The target is a putative pre-16S rRNA nuclease from Gammaproteobacteria.

Target sequence: MNNYFLLGIDYGQKKSGLAIGQSITKSCRPLKIIYNNLLDEIEATVLEWDIKIIIIGYPEYKKEGKIQKKIKLLSEEIKTRINNQIKIILHNEALTSEMAKSKFKEMRNKGLTKKKLSDYDDISASIILQSWVNENIID

Starting nanobody, numbered sequentially along the chain: DVQLVESGGGVVQPGGSLRLSCVASGYPVSSLAFGWYRQAPGKEREKVAHIFHSGSTYYADSAKGRFTISRDESKNTVYLQMNSLRPEDTAAYYCRALRFRPVRRYWGQGTLVTVSS

Here is the predicted structure of the unmutated complex.
Amino acid sequence: MNNYFLLGIDYGQKKSGLAIGQSITKSCRPLKIIYNNLLDEIEATVLEWDIKIIIIGYPEYKKEGKIQKKIKLLSEEIKTRINNQIKIILHNEALTSEMAKSKFKEMRNKGLTKKKLSDYDDISASIILQSWVNENIID
Amino acid sequence: DVQLVESGGGVVQPGGSLRLSCVASGYPVSSLAFGWYRQAPGKEREKVAHIFHSGSTYYADSAKGRFTISRDESKNTVYLQMNSLRPEDTAAYYCRALRFRPVRRYWGQGTLVTVSS
């Protein structure tokens, strides 16, 4: 298995979460919450880590609406601005916000994060990314 | 704090070659990511190539097979080797560096490339 990095994105209109994962360890972690200039921050992350795969959470359980269209637009903007060869996957987001909150509370109870409960978008991104990695990166 | 100086532009006939240089000061090139962009008259600036912090490379479709980005850590310089030049490659070419932690972007002043017979 070659060692490469992956980027997870939990897209939101007001803020988005980023997470990073590594293929060889299969470990994913929250990276940051982005309030402004999302494309610039994605580009910087891709260029710093040499990201090979981007996983964007996609809520397929809803009828296609405004958020799904914005996620598809984001995918095209990443290809246009950064590189048209980067692999971008829209991953079915089966997790609810309650699952993300539960994971966040577990992390706080174990002393793994000191973030406020309202600031879990990057944790949500890491859950999305970890879900894809567990399903698709097989040793 | 990072300064970028491009050079190597000029006038060349179709089919010719040029090598652009971007000399960085204030930070080692091995710790930066670099891109070459171009802007033709009346058009928006577009990405041509970039080199990742890791050393991997990317090329826009218009540049693949003709252009090569590279870096030389001993000279703190990034190059764009441009072969098989076409009139459509006529533009101002800009070097961009990206520094991490904190994220900062730096642009050179540009160097002009003209491809005409």
């Amino acid at each position: 298995m070659n060692n490469y990095f992956l980027l997870g994105i939990d897209y939101g209109q007001k803020k988005s979460g980023l997470a990073i994962g590594q293929s060889i360890t299969k470990s994913c972690r929250p990276l940051k919450i982005i309030y402004n200039n999302l494309l610039d921050e994605i580009e910087a992350t891709v260029l710093e880590w040499d990201i090979k795969i981007i996983i964007i959470g996609y809520p397929e359980y809803k009828k296609e609406g405004k958020i799904q269209k914005k996620i598809k637009l984001l995918s095209e903007e990443i290809k246009t601005r950064i590189n048209n060869q980067i692999k971008i996957i829209l991953h079915n987001e089966a997790l609810t916000s309650e699952m993300a909150k539960s994971k966040f509370k577990e992390m706080r109870n174990k002393g793994l994060t000191k973030k406020k409960l309202s600031d879990y978008d990057d944790i949500s991104a890491s859950i999305i990314l970890q879900s894809w990695v567990n399903e698709n990166i097989i040793d | 704090d990072v300064q970028l100086v491009e050079s190597g532009g000029g006038v060349v006939q179709p089919g010719g070659s040029l090598r652009l240089s971007c000399v960085a000061s204030g930070y080692p090139v091995s710790s930066l990511a670099f891109g070459w962009y171009r802007q033709a008259p009346g058009k928006e600036r577009e990405k041509v190539a970039h080199i990742f912090h890791s050393g991997s490379t990317y090329y826009a479709d218009s540049a693949k097979g003709r252009f090569t980005i590279s870096r030389d850590e001993s000279k703190n310089t990034v190059y764009l080797q441009m072969n098989s030049l076409r009139p459509e490659d006529t533009a101002a070419y800009y070097c961009r560096a990206l520094r991490f932690r904190p994220v900062r972007r730096y642009w050179g002043q540009g160097t002009l490339v003209t491809v005409s017979s």

All structures and binding effects here are computed, not measured, and may be mistaken.

The first variant is Ser56→Arg in the binder's CDR2, where the serine hydrogen-bonds to target Asp50. Predicted affinity rises, and this becomes the working design. The arginine lies against Asp50 and forms a salt bridge with it, which plausibly helps in this setting. Contacts also change elsewhere: binder His50 reaches target Ile82, while binder Arg105 lets go of target Asp40 and Glu43.

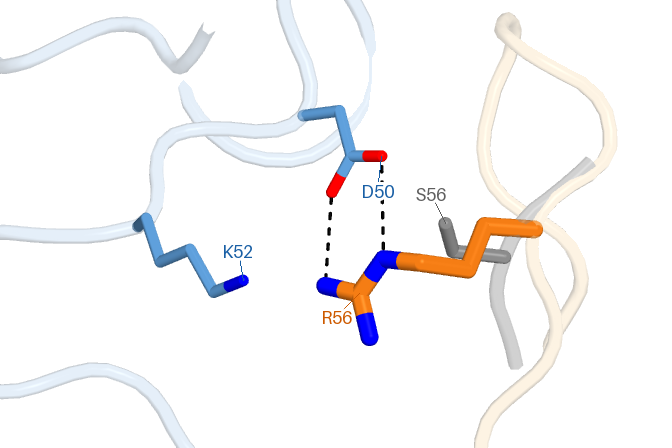
Ser56→Arg beside target Asp50 and Lys52, with the old side chain gray, the new one orange and target residues blue. In every panel, a dashed line is a polar contact in that particular model; the description keeps to bonds found in a majority of the models.

Ser31→Gly removes a CDR1 side chain that has no stable contact with the target. Computed binding goes up, and the mutation is kept. Glycine makes no lasting contact either, and binder His53 loses a hydrogen bond to the backbone of target Glu48, so the contacts do not explain the gain.

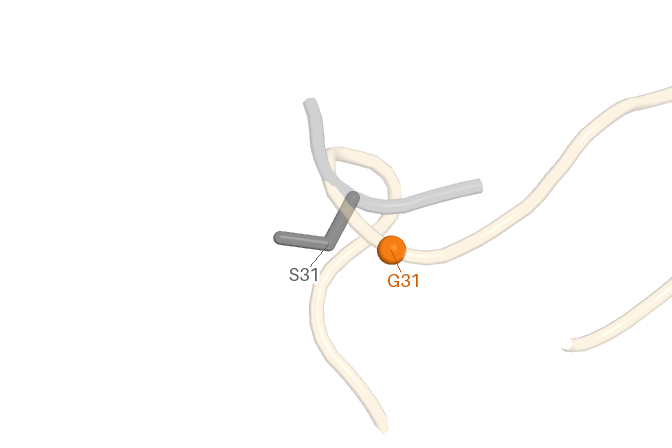
Ser31→Gly, with no target residue near enough to draw.

In CDR2, Phe52→Leu replaces a ring that rests on target Leu47 and Asp50. The change is predicted to impair binding, so Phe52 stays. Leucine touches the same two residues, but binder His53 loses its main-chain hydrogen bond with target Leu47, and binder Ser54 its bond to target Asp50. The larger, flatter ring probably holds the loop where those bonds can form.

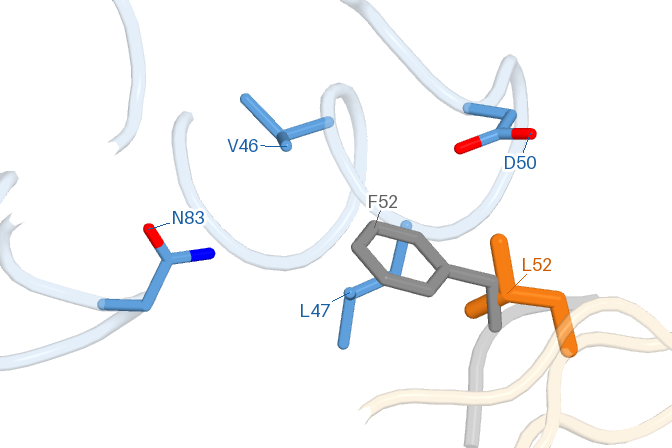
Phe52→Leu among target Val46, Leu47, Asp50 and Asn83.

Next comes His53→Thr/Val103→Ile. His53 in CDR2 pairs its backbone with that of target Leu47 and leans on Glu48, while Val103 in CDR3 touches target Asp40, Glu41 and Ala44. Predicted affinity falls sharply, and both mutations are dropped. Thr53 only grazes its partners, and Ile103 retains just Ala44. Both loops seem to fit less closely, though the cost cannot be divided between them.

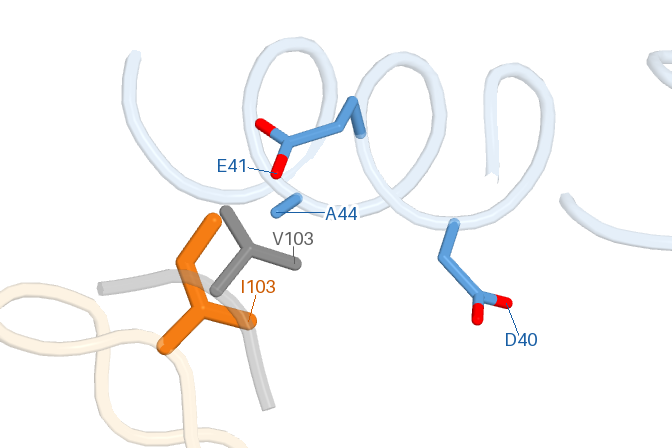
Val103→Ile near target Asp40, Glu41 and Ala44.

Tyr58→Phe/Phe100→Arg alters two aromatics: Tyr58 in CDR2, which lies against target Asn83, and Phe100 in CDR3, which covers target Ala44, Leu47 and Glu48. The pair is computed to be strongly unfavorable and is set aside. The variant cannot be placed reliably on the target, so there are no new contacts to read. A charge over the nonpolar Ala44 and Leu47 patch could be costly, but the missing tyrosine hydroxyl may matter too.

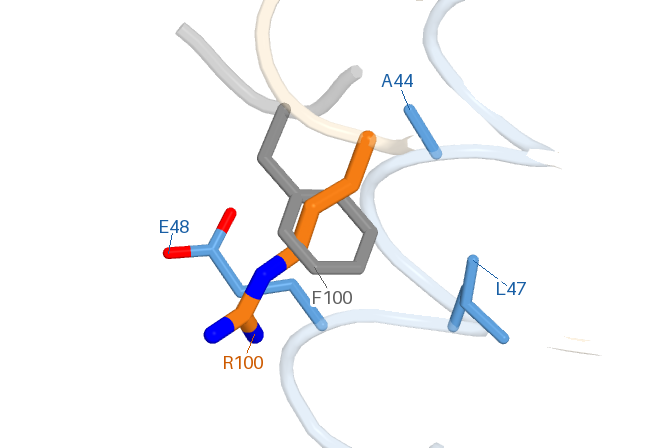
Phe100→Arg with target Ala44, Leu47 and Glu48.

Ala33→Thr/His50→Gly changes a CDR1 and a CDR2 residue that both touch target Leu47, the histidine also meeting target Ile82. Computed binding goes down steeply, leaving the working design as it is. Again no dependable binding arrangement emerges. Threonine may crowd Leu47, or glycine may leave a hollow beside it and loosen the binder's strand.

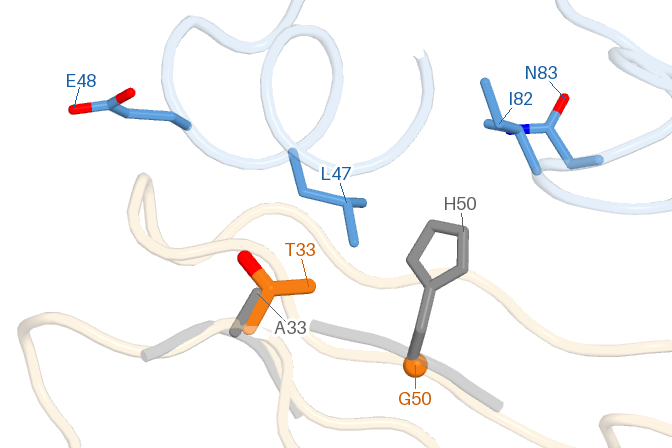
His50→Gly and Ala33→Thr, laid onto the earlier design's pose, with target Leu47, Glu48, Ile82 and Asn83.

His50→Glu/Ser54→Leu stays within CDR2, exchanging the histidine on target Leu47 and Ile82 and a serine that hydrogen-bonds to target Asp50. Together they are predicted to improve binding, and both join the working design. Binder Glu50 still touches Leu47 but sits near the like charge of target Glu43, and Leu54 merely brushes target Glu48 and Trp49. Neither looks helpful locally, so the benefit may be indirect: binder His53, Tyr58 and Arg105 regain contacts with the target's Glu48 backbone, Gln85 and Glu43, respectively.

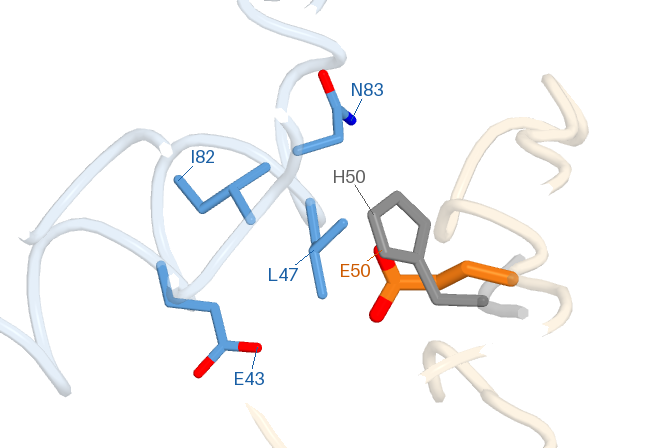
His50→Glu amid target Glu43, Leu47, Ile82 and Asn83.

In CDR3, Phe100→Gln/Arg105→Phe replaces the ring over target Ala44, Leu47 and Glu48, along with an arginine now salt-bridged to target Asp40 and Glu43. Predicted affinity falls a long way, and neither mutation is retained. Gln100 hydrogen-bonds to the Ala44 backbone and touches Glu48 but leaves Leu47. Phe105 lies against both acids without offsetting their charge. The likely trouble is a double mismatch, with a polar group on a nonpolar patch and a nonpolar group on an acidic one.

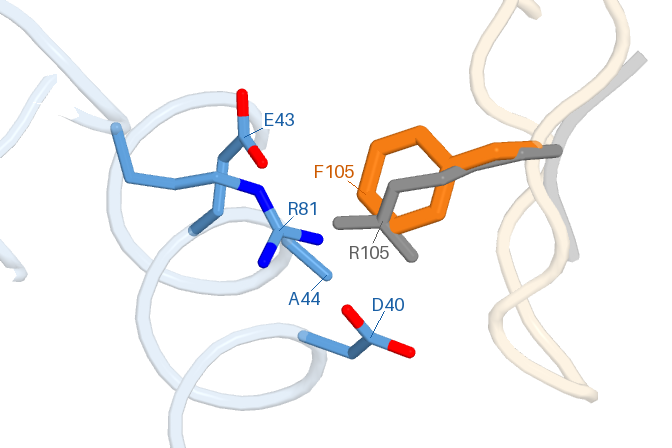
Arg105→Phe alongside target Asp40, Glu43, Ala44 and Arg81.

Arg101→Asp reverses the charge of a CDR3 residue that forms a salt bridge with target Glu48. This is computed to be highly unfavorable, so the arginine remains. The binder adopts a different pose, in which Asp101 pairs with target Arg29. Repulsion from the acidic helix probably disfavors the original arrangement, a penalty beyond simply losing a salt bridge.

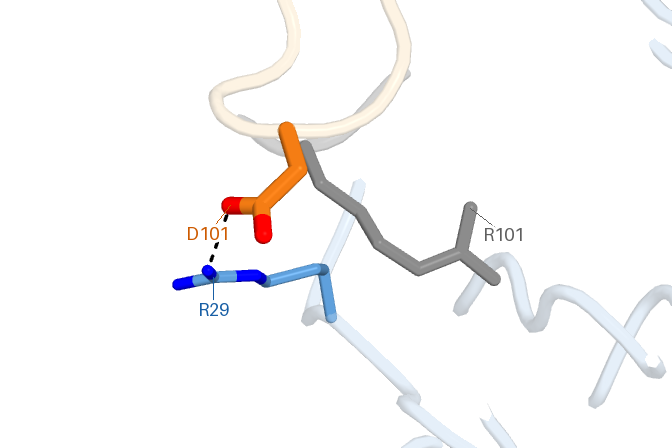
Arg101→Asp and target Arg29, with the old binder laid onto the new pose.

With Tyr58→Thr/Arg96→His, the residues exchanged are the CDR2 ring on target Asn83 and Gln85 and a CDR3 arginine paired with target Glu43. Computed binding drops markedly, and the variant is discarded. Neither new side chain holds a contact, the binder shifts, and its framework Lys47 loses hydrogen bonds to the backbone of target Arg81 and Ile82. One or both of the longer side chains likely help to anchor the pose.

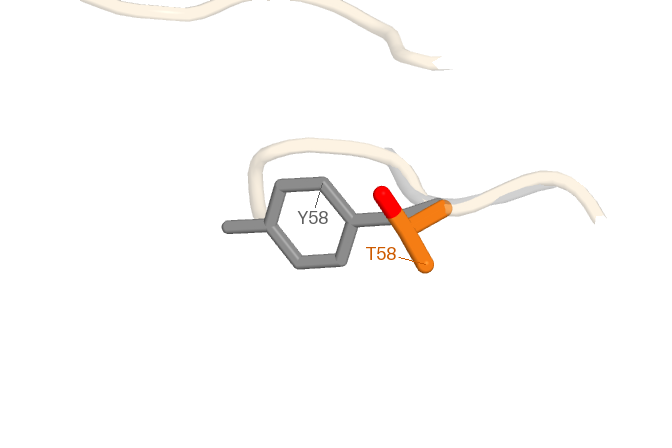
Tyr58→Thr, with the old binder laid onto the new pose and no target residue close enough to show.

His53→Thr/Arg105→Met involves the histidine bonded to the backbone of target Leu47 and Glu48, and the arginine bridging target Asp40 and Glu43. The combination is predicted to impair binding and is not carried forward. Thr53 preserves the main-chain bond to Leu47 but not the bond to Glu48, while Met105 only rests against Asp40. Lost polar interactions at either site could account for the decline.

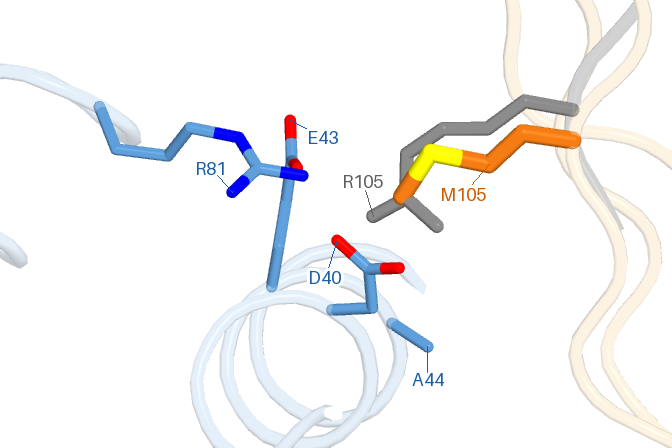
Arg105→Met facing target Asp40, Glu43, Ala44 and Arg81.

Phe52→Glu puts a carboxylate in place of the CDR2 ring, which now contacts target Val46, Leu47 and Asp50. Predicted affinity falls heavily, and the working design keeps its phenylalanine. No trustworthy pose is found. Glutamate presumably gives up the nonpolar packing while bringing a negative charge next to Asp50.

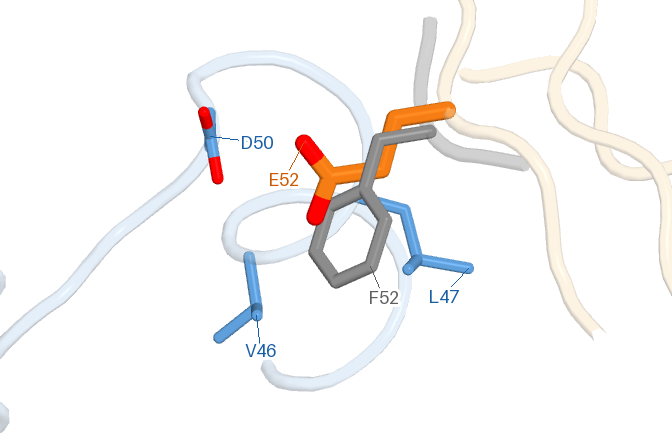
Phe52→Glu, laid onto the earlier design's pose, with target Val46, Leu47 and Asp50.

Also in CDR2 is Arg56→Ser/Tyr59→Asn. Arg56 pairs with target Asp50 but lies near the positive target Lys52, and Tyr59 scarcely reaches target Gln85. Computed binding goes up, making this the working design. Ser56 hydrogen-bonds to Asp50 through both side chain and backbone, the backbones of binder His53 and Leu54 join in, and the Asn59 backbone bonds to Gln85. A small residue at 56 may let the loop close around the aspartate. Arginine was preferred to serine earlier, so either the intervening mutations have changed that preference or Asn59 supplies the gain.

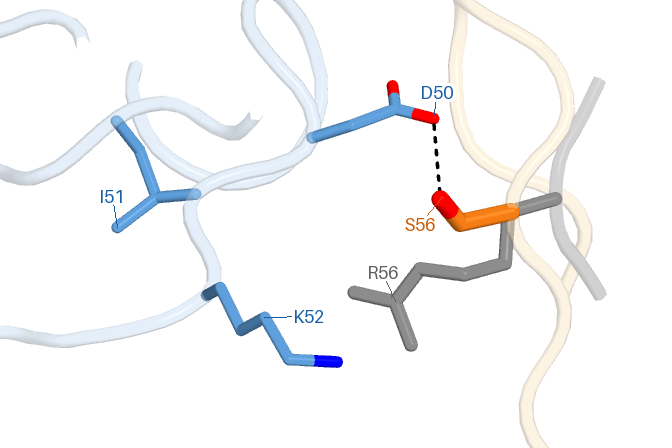
Arg56→Ser next to target Asp50, Ile51 and Lys52.

Asn59→Tyr/Arg101→Ser swaps the asparagine whose backbone bonds to target Gln85 and the arginine paired with target Glu48. Predicted affinity is essentially unchanged, and the working design stands. Tyr59 makes the same backbone bond, whereas Ser101 has no consistent contact. The Glu48 salt bridge therefore appears dispensable, although the tyrosine, or a regained bridge from binder Arg105 to target Asp40, could be compensating.

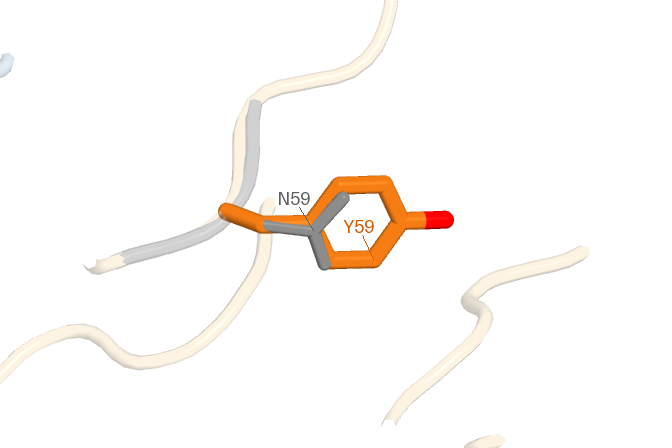
Asn59→Tyr, with no target residue within drawing range.

Ser56→Thr adds a methyl group to the serine that hydrogen-bonds to target Asp50. Computed binding holds about level, and serine is retained. Threonine makes the same backbone and side-chain bonds, suggesting that either small hydroxyl residue suits this loop.

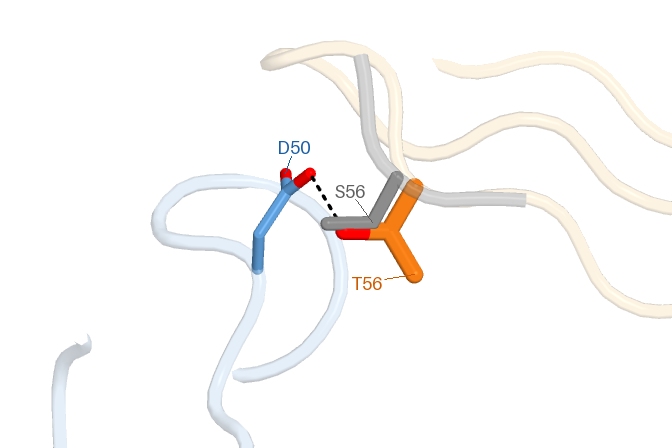
Ser56→Thr against target Asp50.

The best design overall carries Ser31→Gly/His50→Glu/Ser54→Leu/Tyr59→Asn, with position 56 back at serine. Its predicted binding is far better than that of the starting nanobody, and its interface is modelled with confidence.

Final sequence: DVQLVESGGGVVQPGGSLRLSCVASGYPVSGLAFGWYRQAPGKEREKVAEIFHLGSTYNADSAKGRFTISRDESKNTVYLQMNSLRPEDTAAYYCRALRFRPVRRYWGQGTLVTVSS

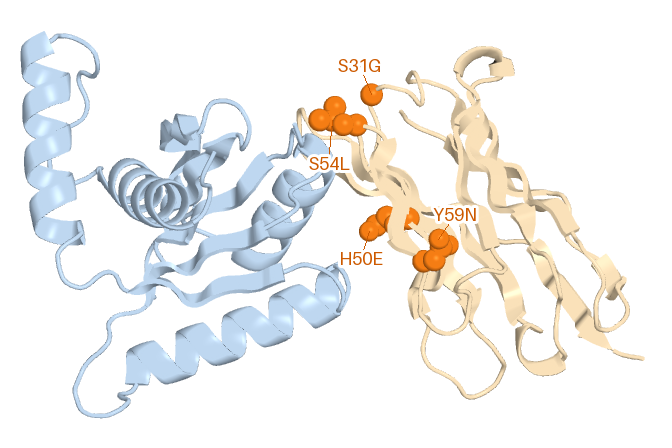
The whole final complex, with the target pale blue, the binder pale orange and side chains that differ from the start as orange spheres.

The predictions favor a binder that covers the nonpolar Ala44 and Leu47 patch on the target's helix and offers polar partners to the acids around it. Binder Phe52 and Phe100 provide aromatic cover, supported by Ala33, Leu98 and Val103. Arginines at binder positions 96 and 105 meet target Glu43. In CDR2, His53 bonds to the target backbone, and the main chain from 53 to 56 surrounds target Asp50, with serine or threonine serving about equally at 56 in the final loop. Binder Tyr58, Lys47 and the backbone at 59 hold the target stretch from Ile82 to Gln85.

The clearest things to avoid, each tested alone, are leucine or glutamate at binder position 52 and aspartate at 101, where a neutral serine appears tolerable. Paired mutations also argue, less directly, against a polar residue at 100, glycine at 50, threonine at 53 or 58, and giving up the arginine at 96 or 105.